Designing a minibinder against the sulphur oxidation protein SoxZ domain-containing protein from Gammaproteobacteria

Target sequence: MRAQPGWEDRLGEVIGGRFVRGDFSRLRLQVSHPMDNGLVGGIPEFFLNQAELRAADGQVLAALELYPAVAENPSLSLEVKGEQDTRLWLRDNNGNEFEAAL

Starting binder sequence: DYLLKIDIPLNIKGKYYLARILVYDDEDDPDKKIVDSYLYESWYDDDEDDYIPGDEPVFSMSKTVSADSQEAVLNAMSDAMKKFYEVYLKLLQ

Predicted starting complex, target first:
């Protein structure tokens, strides 16, 4: 894992959980990541660029390319019909990978 | 009633937006699914402890795809993300 300065001990930390709401599982996650867009001098791009959500059986429910516009320490909110276990996989443009079981 | 909703917070030049993707069944055609995509201005709401969308999207898109093809659903979601990126680039100018 290659962290930007000041992120060495918190990068990729995932905080959140699953809540059942009616017929849905609501998933809220905050992922610790600076999401630097490269527009500040002396600070290179460093952002999550891929996200993949899989069901327990391995079916890919979402596969997204992310951009530097995503907010710092992104709070992702997902709702999936039914009560399902899922796994979120994330990758940044430096090759760091993060996973959370939800 | 949807199968999947994804909300992604964006920060564009200090302004917050919410990118939303919904996947649901076409109620008139069981062989189809619909992928709706919205970009909203957004603000943090203390009561919700979350970012909430404004009343009107600044961008929206809808695609109908075959219900038998998960790849088609995933491609429609990927297209939505590309459209959000195009809007982001315009807002940077």
């Amino acid at each position: 894992m290659r962290a930007q300065p000041g992120w060495e001990d918190r990068l990729g930390e995932v905080i959140g959980g699953r809540f059942v709401r009616g017929d849905f599982s609501r998933l809220r996650l905050q992922v610790s990541h600076p999401m630097d867009n490269g527009l500040v001098g002396g600070i290179p791009e460093f952002f999550l660029n891929q996200a993949e959500l899989r069901a327990a059986d391995g079916q890919v429910l979402a596969a997204l390319e992310l951009y530097p516009a995503v907010a710092e320490n992104p709070s992702l909110s997902l709702e999936v019909k039914g009560e399902q276990d899922t796994r979120l996989w994330l990758r940044d443009n430096n090759g760091n990978e993060f996973e959370a079981a939800l | 009633d949807y199968l999947l909703k994804i909300d992604i917070p964006l920060n564009i030049k200090g302004k917050y937006y919410l990118a939303r993707i919904l996947v649901y069944d076409d109620e008139d055609d069981p062989d189809k699914k619909i992928v709706d995509s919205y970009l909203y201005e957004s603000w943090y709401d203390d009561d919700e402890d979350d970012y909430i969308p404004g009343d009107e999207p600044v961008f929206s898109m809808s695609k109908t795809v075959s219900a038998d093809s998960q790849e088609a659903v995933l491609n429609a979601m990927s297209d939505a993300m590309k459209k959000f990126y195009e809007v982001y680039l315009k807002l940077l100018q």

All structures and binding changes here are computed rather than measured, and reflect how a structure prediction model judges each variant's interface.

1. What happens when the starting binder takes D1->Y, D7->V, N11->Y and Y85->V? Prediction: The variant is a poorer predicted binder, so the starting design remains the current lead. Binder positions 7 and 11 keep their backbone hydrogen bonds to target S77 and A69, and the new Y1 reaches target F24 and K81. However, binder K5 loses its salt bridge to target E79, and the binder's helix residues M81 and Y88 part from target L64 and A69. These losses may outweigh the gains.

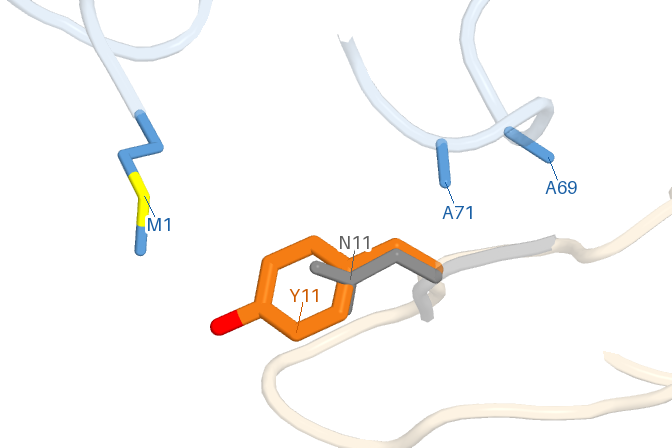
Binder N11->Y beside target M1, A69 and A71, with the old side chain gray, the new one orange and target residues blue. Here and below, any dashes link polar atoms that lie close in one sampled model; some don't hold up in repeat predictions, and the text doesn't count them.

2. How does the binder fare with K5->E, N11->E, L74->A and Y85->E? Prediction: It underperforms badly in silico, and the set is dropped. On the binder's first strand, E5 replaces the salt bridge to target E79 with a close approach of like charges. On the helix, alanine gives up the hold that L74 has on target V60 and A62. Repulsion and lost hydrophobic contact are both plausible causes.

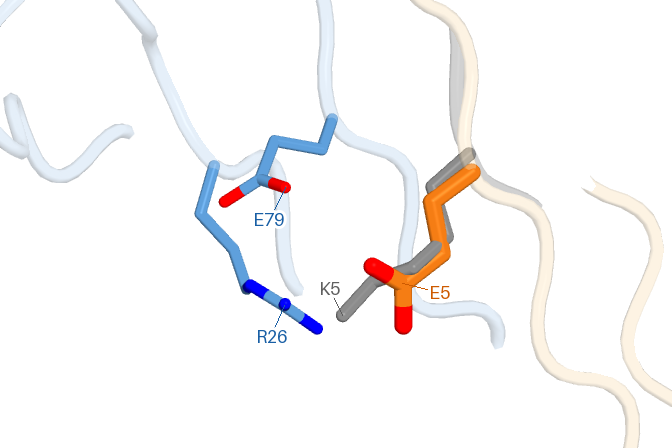
Binder K5->E with target R26 and E79.

3. What do I6->S and E48->W do together? Prediction: They are predicted to impair binding and are not kept. Binder I6, on the first strand, nestles against target L64 and L78, which the small, polar serine only grazes. In a binder loop, E48 is marginal to the interface and W48 finds no lasting partner, so the lost hydrophobic contact at position 6 is the likelier cause.

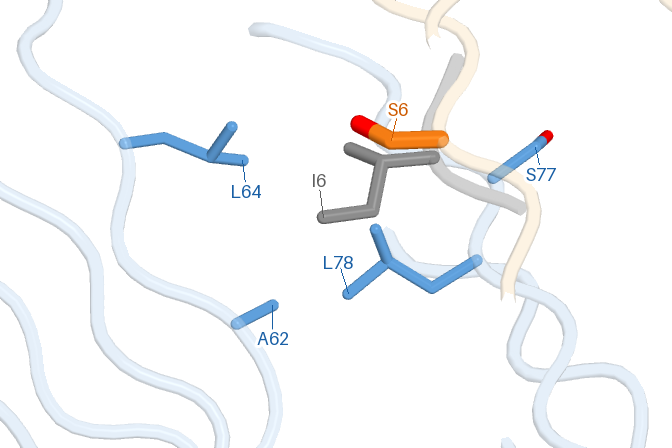
Binder I6->S among target A62, L64, S77 and L78.

4. Do L10->A and D50->N make a difference? Prediction: Predicted binding is about the same, and the current lead stays. On the first strand, binder A10 still meets target A69 but no longer V70. Binder N50 trades the aspartate's salt bridges with target R26 and R28 for a hydrogen bond to target S77, suggesting that those charge pairs are replaceable.

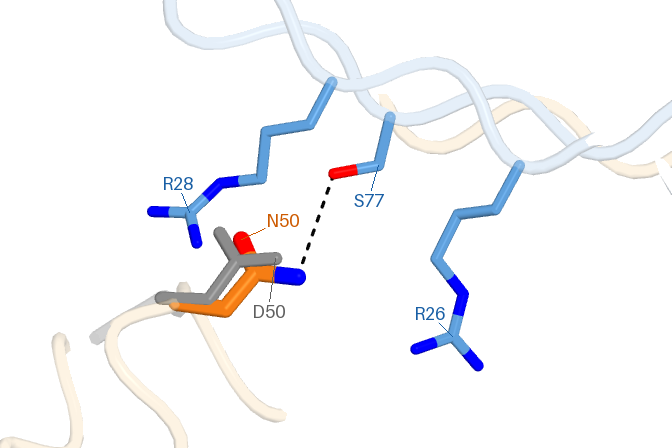
Binder D50->N near target R26, R28 and S77.

5. What follows from pairing K5->E with Q70->L? Prediction: The result is a poorer predicted binder and is set aside. Binder E5 again faces target E79 with a like charge. On the helix, L70 leans on target Q59 but cannot make the glutamine's hydrogen bond to the backbone of target V60. Either change could contribute.

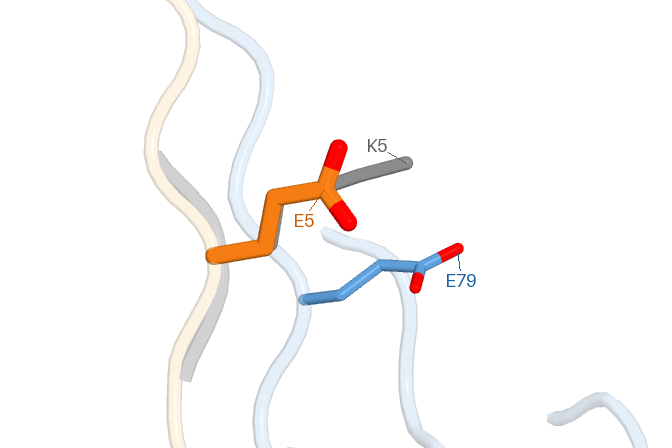
Binder K5->E opposite target E79.

6. What is the effect of D1->L, Y2->H, Y16->R and Y85->H? Prediction: The set is predicted to improve binding, and this variant becomes the current lead. On the binder's second strand, Y16 rests against target A71, whereas R16 forms a salt bridge with target E72. The other positions keep their partners: binder L1 skims target F24, H2 meets target F24 and E79, and H85 lies against target Y67. The new charge pair is a plausible contributor, but its effect is not isolated.

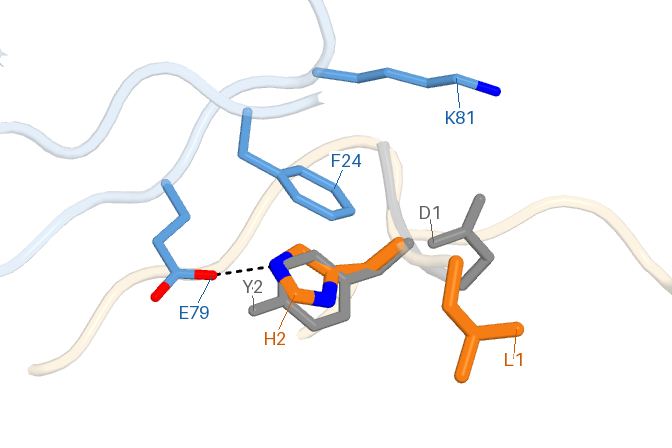
Binder Y2->H and D1->L with target F24, E79 and K81.

7. How do I12->Y and R16->K compare with the current lead? Prediction: The pair underperforms in silico and is discarded. Binder Y12 gains contact with target L39, but K16, though still positive, does not keep the arginine's bridge to target E72. Binder P9 also loses its backbone hydrogen bond to target A71, so the grip on this target loop may loosen.

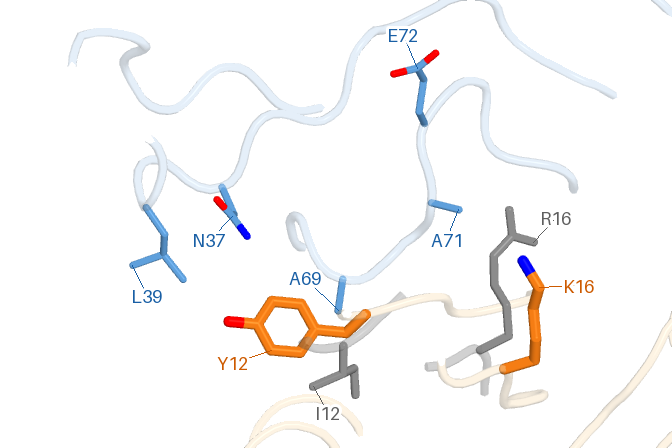
Binder I12->Y and R16->K with target N37, L39, A69, A71 and E72.

8. What comes of the aromatic substitutions L10->F and D50->W? Prediction: The variant performs about as well as the current lead in silico and is not adopted. Binder F10 covers target A69 and V70 as leucine does. Binder W50 gives up the salt bridge to target R28 and spreads across target R28, S75, L76 and S77. Added surface may offset lost polar contacts, including those of binder K5 and P9.

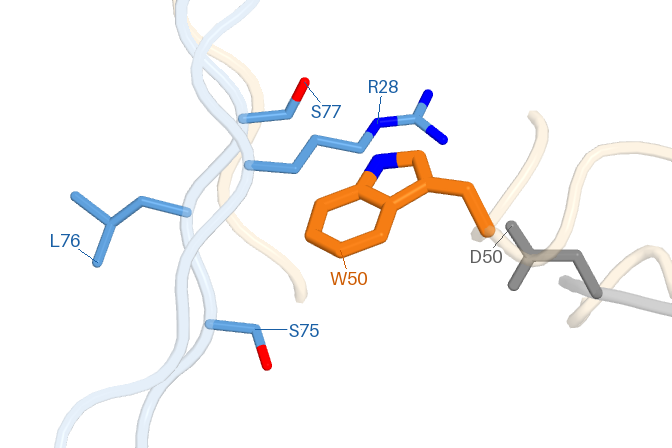
Binder D50->W with target R28, S75, L76 and S77, the old binder superimposed on the new pose.

9. Where do K5->E, N11->E, Q70->Y and H85->E take the design? Prediction: They are predicted to impair binding, leaving the current lead in place. Binder Y70 shifts its hydrogen bond from the backbone of target V60 to that of L61, while E11 and E85 retain their partners. Binder E5 sits close to target E79, and the bridge from binder R16 to target E72 disappears. Extra negative charge probably suits these acidic neighbours poorly.

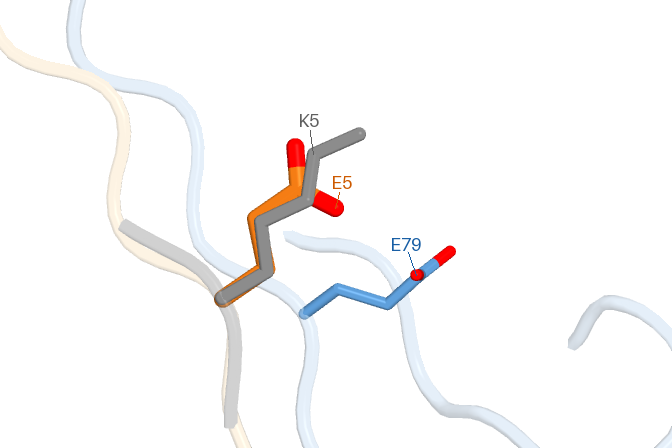
Binder K5->E next to target E79.

10. What if the binder carries D7->W, L10->G, N11->G and R16->M? Prediction: It is a far poorer predicted binder, and none of these is kept. Binder W7 adds contact with target S77, but the glycines remove side chains that lie against target A69, V70 and A71, and M16 cannot form a salt bridge with target E72. Glycine's flexibility may also unsettle the first strand, where binder P9 loses its backbone bond to target A71.

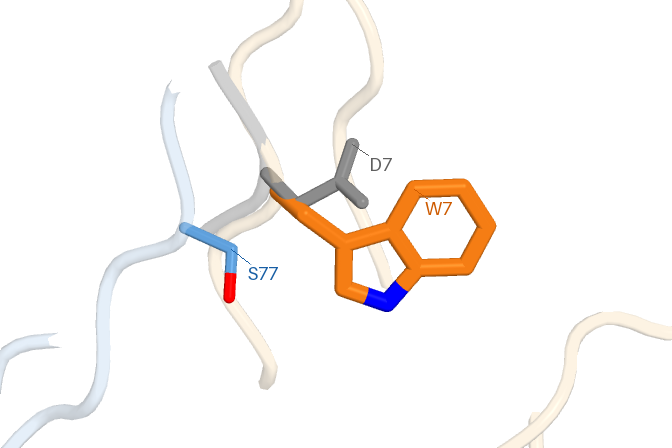
Binder D7->W beside target S77.

11. How does the design respond to L3->Q and N11->H? Prediction: Computed binding hardly moves, so the current lead stands. Binder positions 3 and 11 keep their backbone hydrogen bonds to target K81 and A69, which need no particular side chain. Binder H11 also touches target M1 and hydrogen bonds to target E72, without evident benefit.

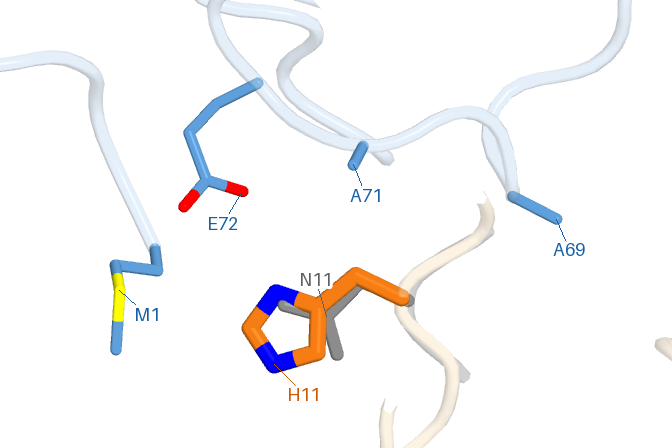
Binder N11->H with target M1, A69, A71 and E72.

12. What results from L1->I and I21->T? Prediction: This variant underperforms in silico and is dropped. Either residue at binder position 1 only brushes target F24, and T21, on the second strand, loses the isoleucine's faint contact with target L64. These small changes do not readily explain the result, although the loss of binder D50's salt bridge to target R28 hints at an indirect effect.

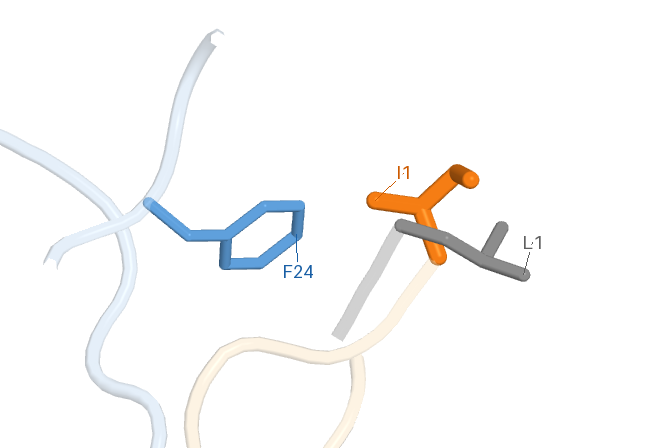
Binder L1->I near target F24.

13. What about K5->M together with Q70->H? Prediction: Predicted binding is essentially unchanged, and neither is carried forward. Binder M5 keeps the backbone bond and side-chain contact with target E79 without a salt bridge, and H70 preserves the hydrogen bond to target V60. Position 5 therefore seems not to require a positive charge. Binder R16's bridge to target E72 also lapses, so it too may be dispensable.

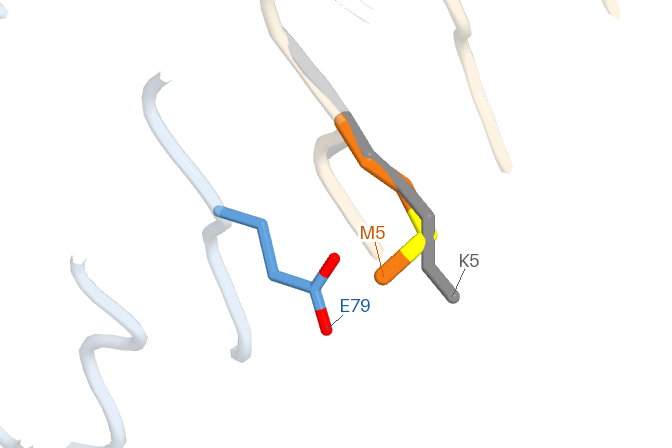
Binder K5->M alongside target E79.

14. How do P9->I, N11->E, R16->F and M77->F work as a set? Prediction: They make a poorer predicted binder, and the current lead stays. Binder I9 adds a backbone hydrogen bond to target S75, and F77 meets target A62 and L64 as methionine does. Binder F16 forfeits the bridge to target E72, while E11 brings negative charge to the same target loop. That charge shift may be responsible, but the substitutions cannot be separated here.

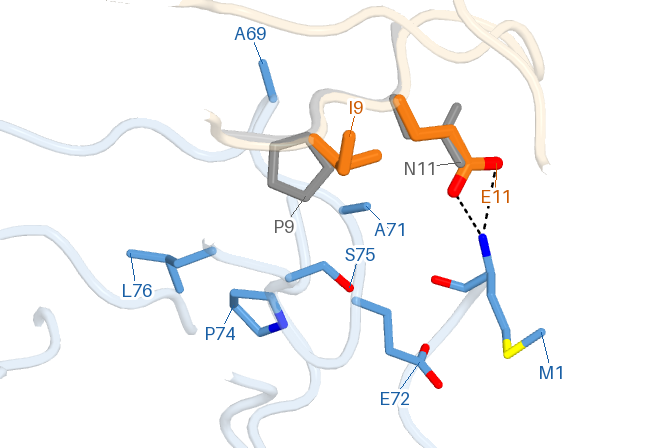
Binder P9->I and N11->E with target A69, A71, E72, P74, S75 and nearby residues.

15. What happens with L74->F and H85->Y on the helix? Prediction: The variant outperforms the current lead in silico and replaces it. Binder L74 touches target V60 and A62, and the larger phenylalanine extends this to target L61 and A63. Restoring binder Y85 adds target P68 to the contact with Y67. Broader aromatic coverage may explain the gain, along with a new hydrogen bond from binder S78 to the backbone of target E65. It comes despite the loss of binder R16's salt bridge.

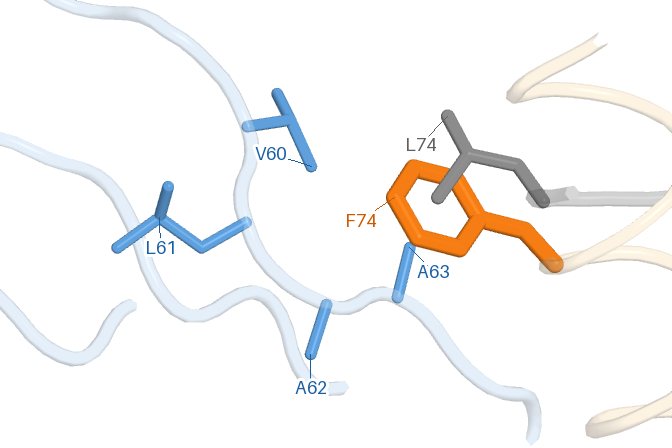
Binder L74->F against target V60, L61, A62 and A63.

16. What does combining P9->I with S78->A do? Prediction: The combination is predicted to improve binding and gives the new current lead. Unlike proline, isoleucine has a backbone NH to donate, and binder I9 bonds to target S75 as well as A71. On the helix, A78 loses the serine's hydrogen bond but stays against target E65, and binder R16 regains its bridge to target E72. Extended strand pairing may help, though variant 14 shows that I9 does not ensure a gain.

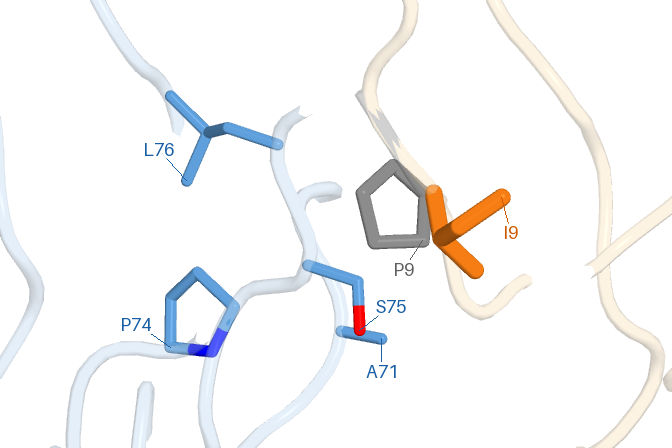
Binder P9->I with target A71, P74, S75 and L76.

17. How does a variant with K5->E and F74->V perform? Prediction: It underperforms by a wide margin in silico and is rejected. Binder E5 keeps its backbone bond but again brings a like charge to target E79. Binder V74 reaches target V60 and A63 while losing L61 and A62. As in variant 2, an acid at position 5 and a smaller residue at 74 accompany a large drop, suggesting that their costs add up.

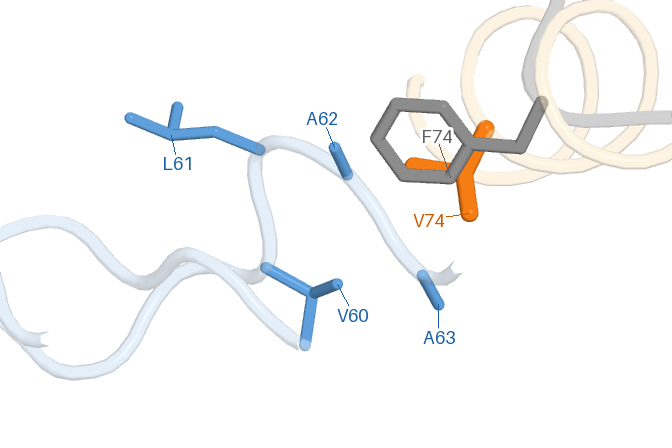
Binder F74->V facing target V60, L61, A62 and A63.

18. What is the outcome of L3->F and L92->Y? Prediction: The pair is predicted to impair binding and is not retained. Binder F3 keeps its backbone bond to target K81 and adds contact with target F24 and E79. On the helix, Y92 stays against target L39 and gains a hydrogen bond to target N37. Binder L4 loses touch with target A62, but the contacts otherwise offer little explanation.

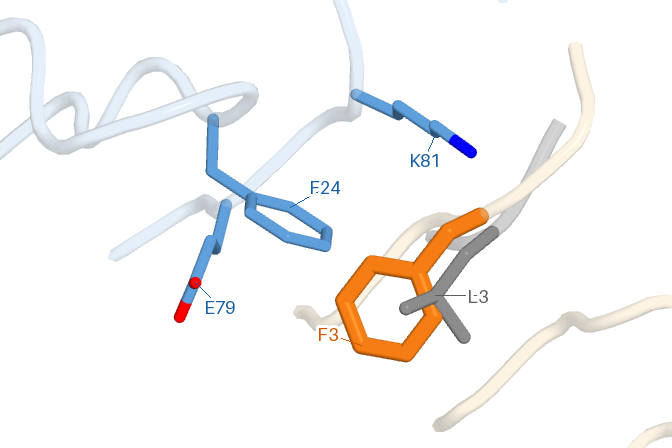
Binder L3->F with target F24, E79 and K81.

The best design overall is variant 16, a far better predicted binder than the start, with a confidently modelled interface. It carries D1->L, Y2->H, P9->I, Y16->R, L74->F and S78->A, with position 85 back at tyrosine.

Final binder sequence: LHLLKIDIILNIKGKRYLARILVYDDEDDPDKKIVDSYLYESWYDDDEDDYIPGDEPVFSMSKTVSADSQEAVFNAMADAMKKFYEVYLKLLQ

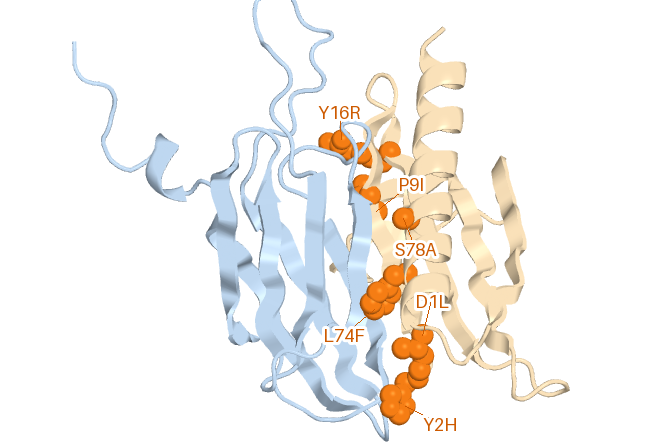
The whole final complex, with the target pale blue, the binder pale orange and side chains that differ from the start as orange spheres.

What does this target want from a binder? The predictions favor an extended segment whose backbone, at binder positions 3, 5, 7, 9 and 11, pairs with target K81, E79, S77, S75, A71 and A69. Along it, they favor a hydrophobic side chain at 6 for target L64 and L78, isoleucine at 9, and lysine or neutral methionine at 5. Nearby, arginine at binder position 16 appears to suit target E72, although its salt bridge comes and goes.

On the binder's helix, the predictions favor phenylalanine at 74 over target V60 to A63, an aromatic ring at 85 against target Y67, and a hydrogen bond donor such as glutamine or histidine at 70. Binder positions 10 and 50 seem more permissive, accepting alanine or phenylalanine and asparagine or tryptophan, respectively.

Because every variant combines substitutions, these preferences are inferences. On that evidence, the predictions favor avoiding glutamate at binder positions 5 and 11, serine at 6, glycines in the pairing strand and small side chains at 74.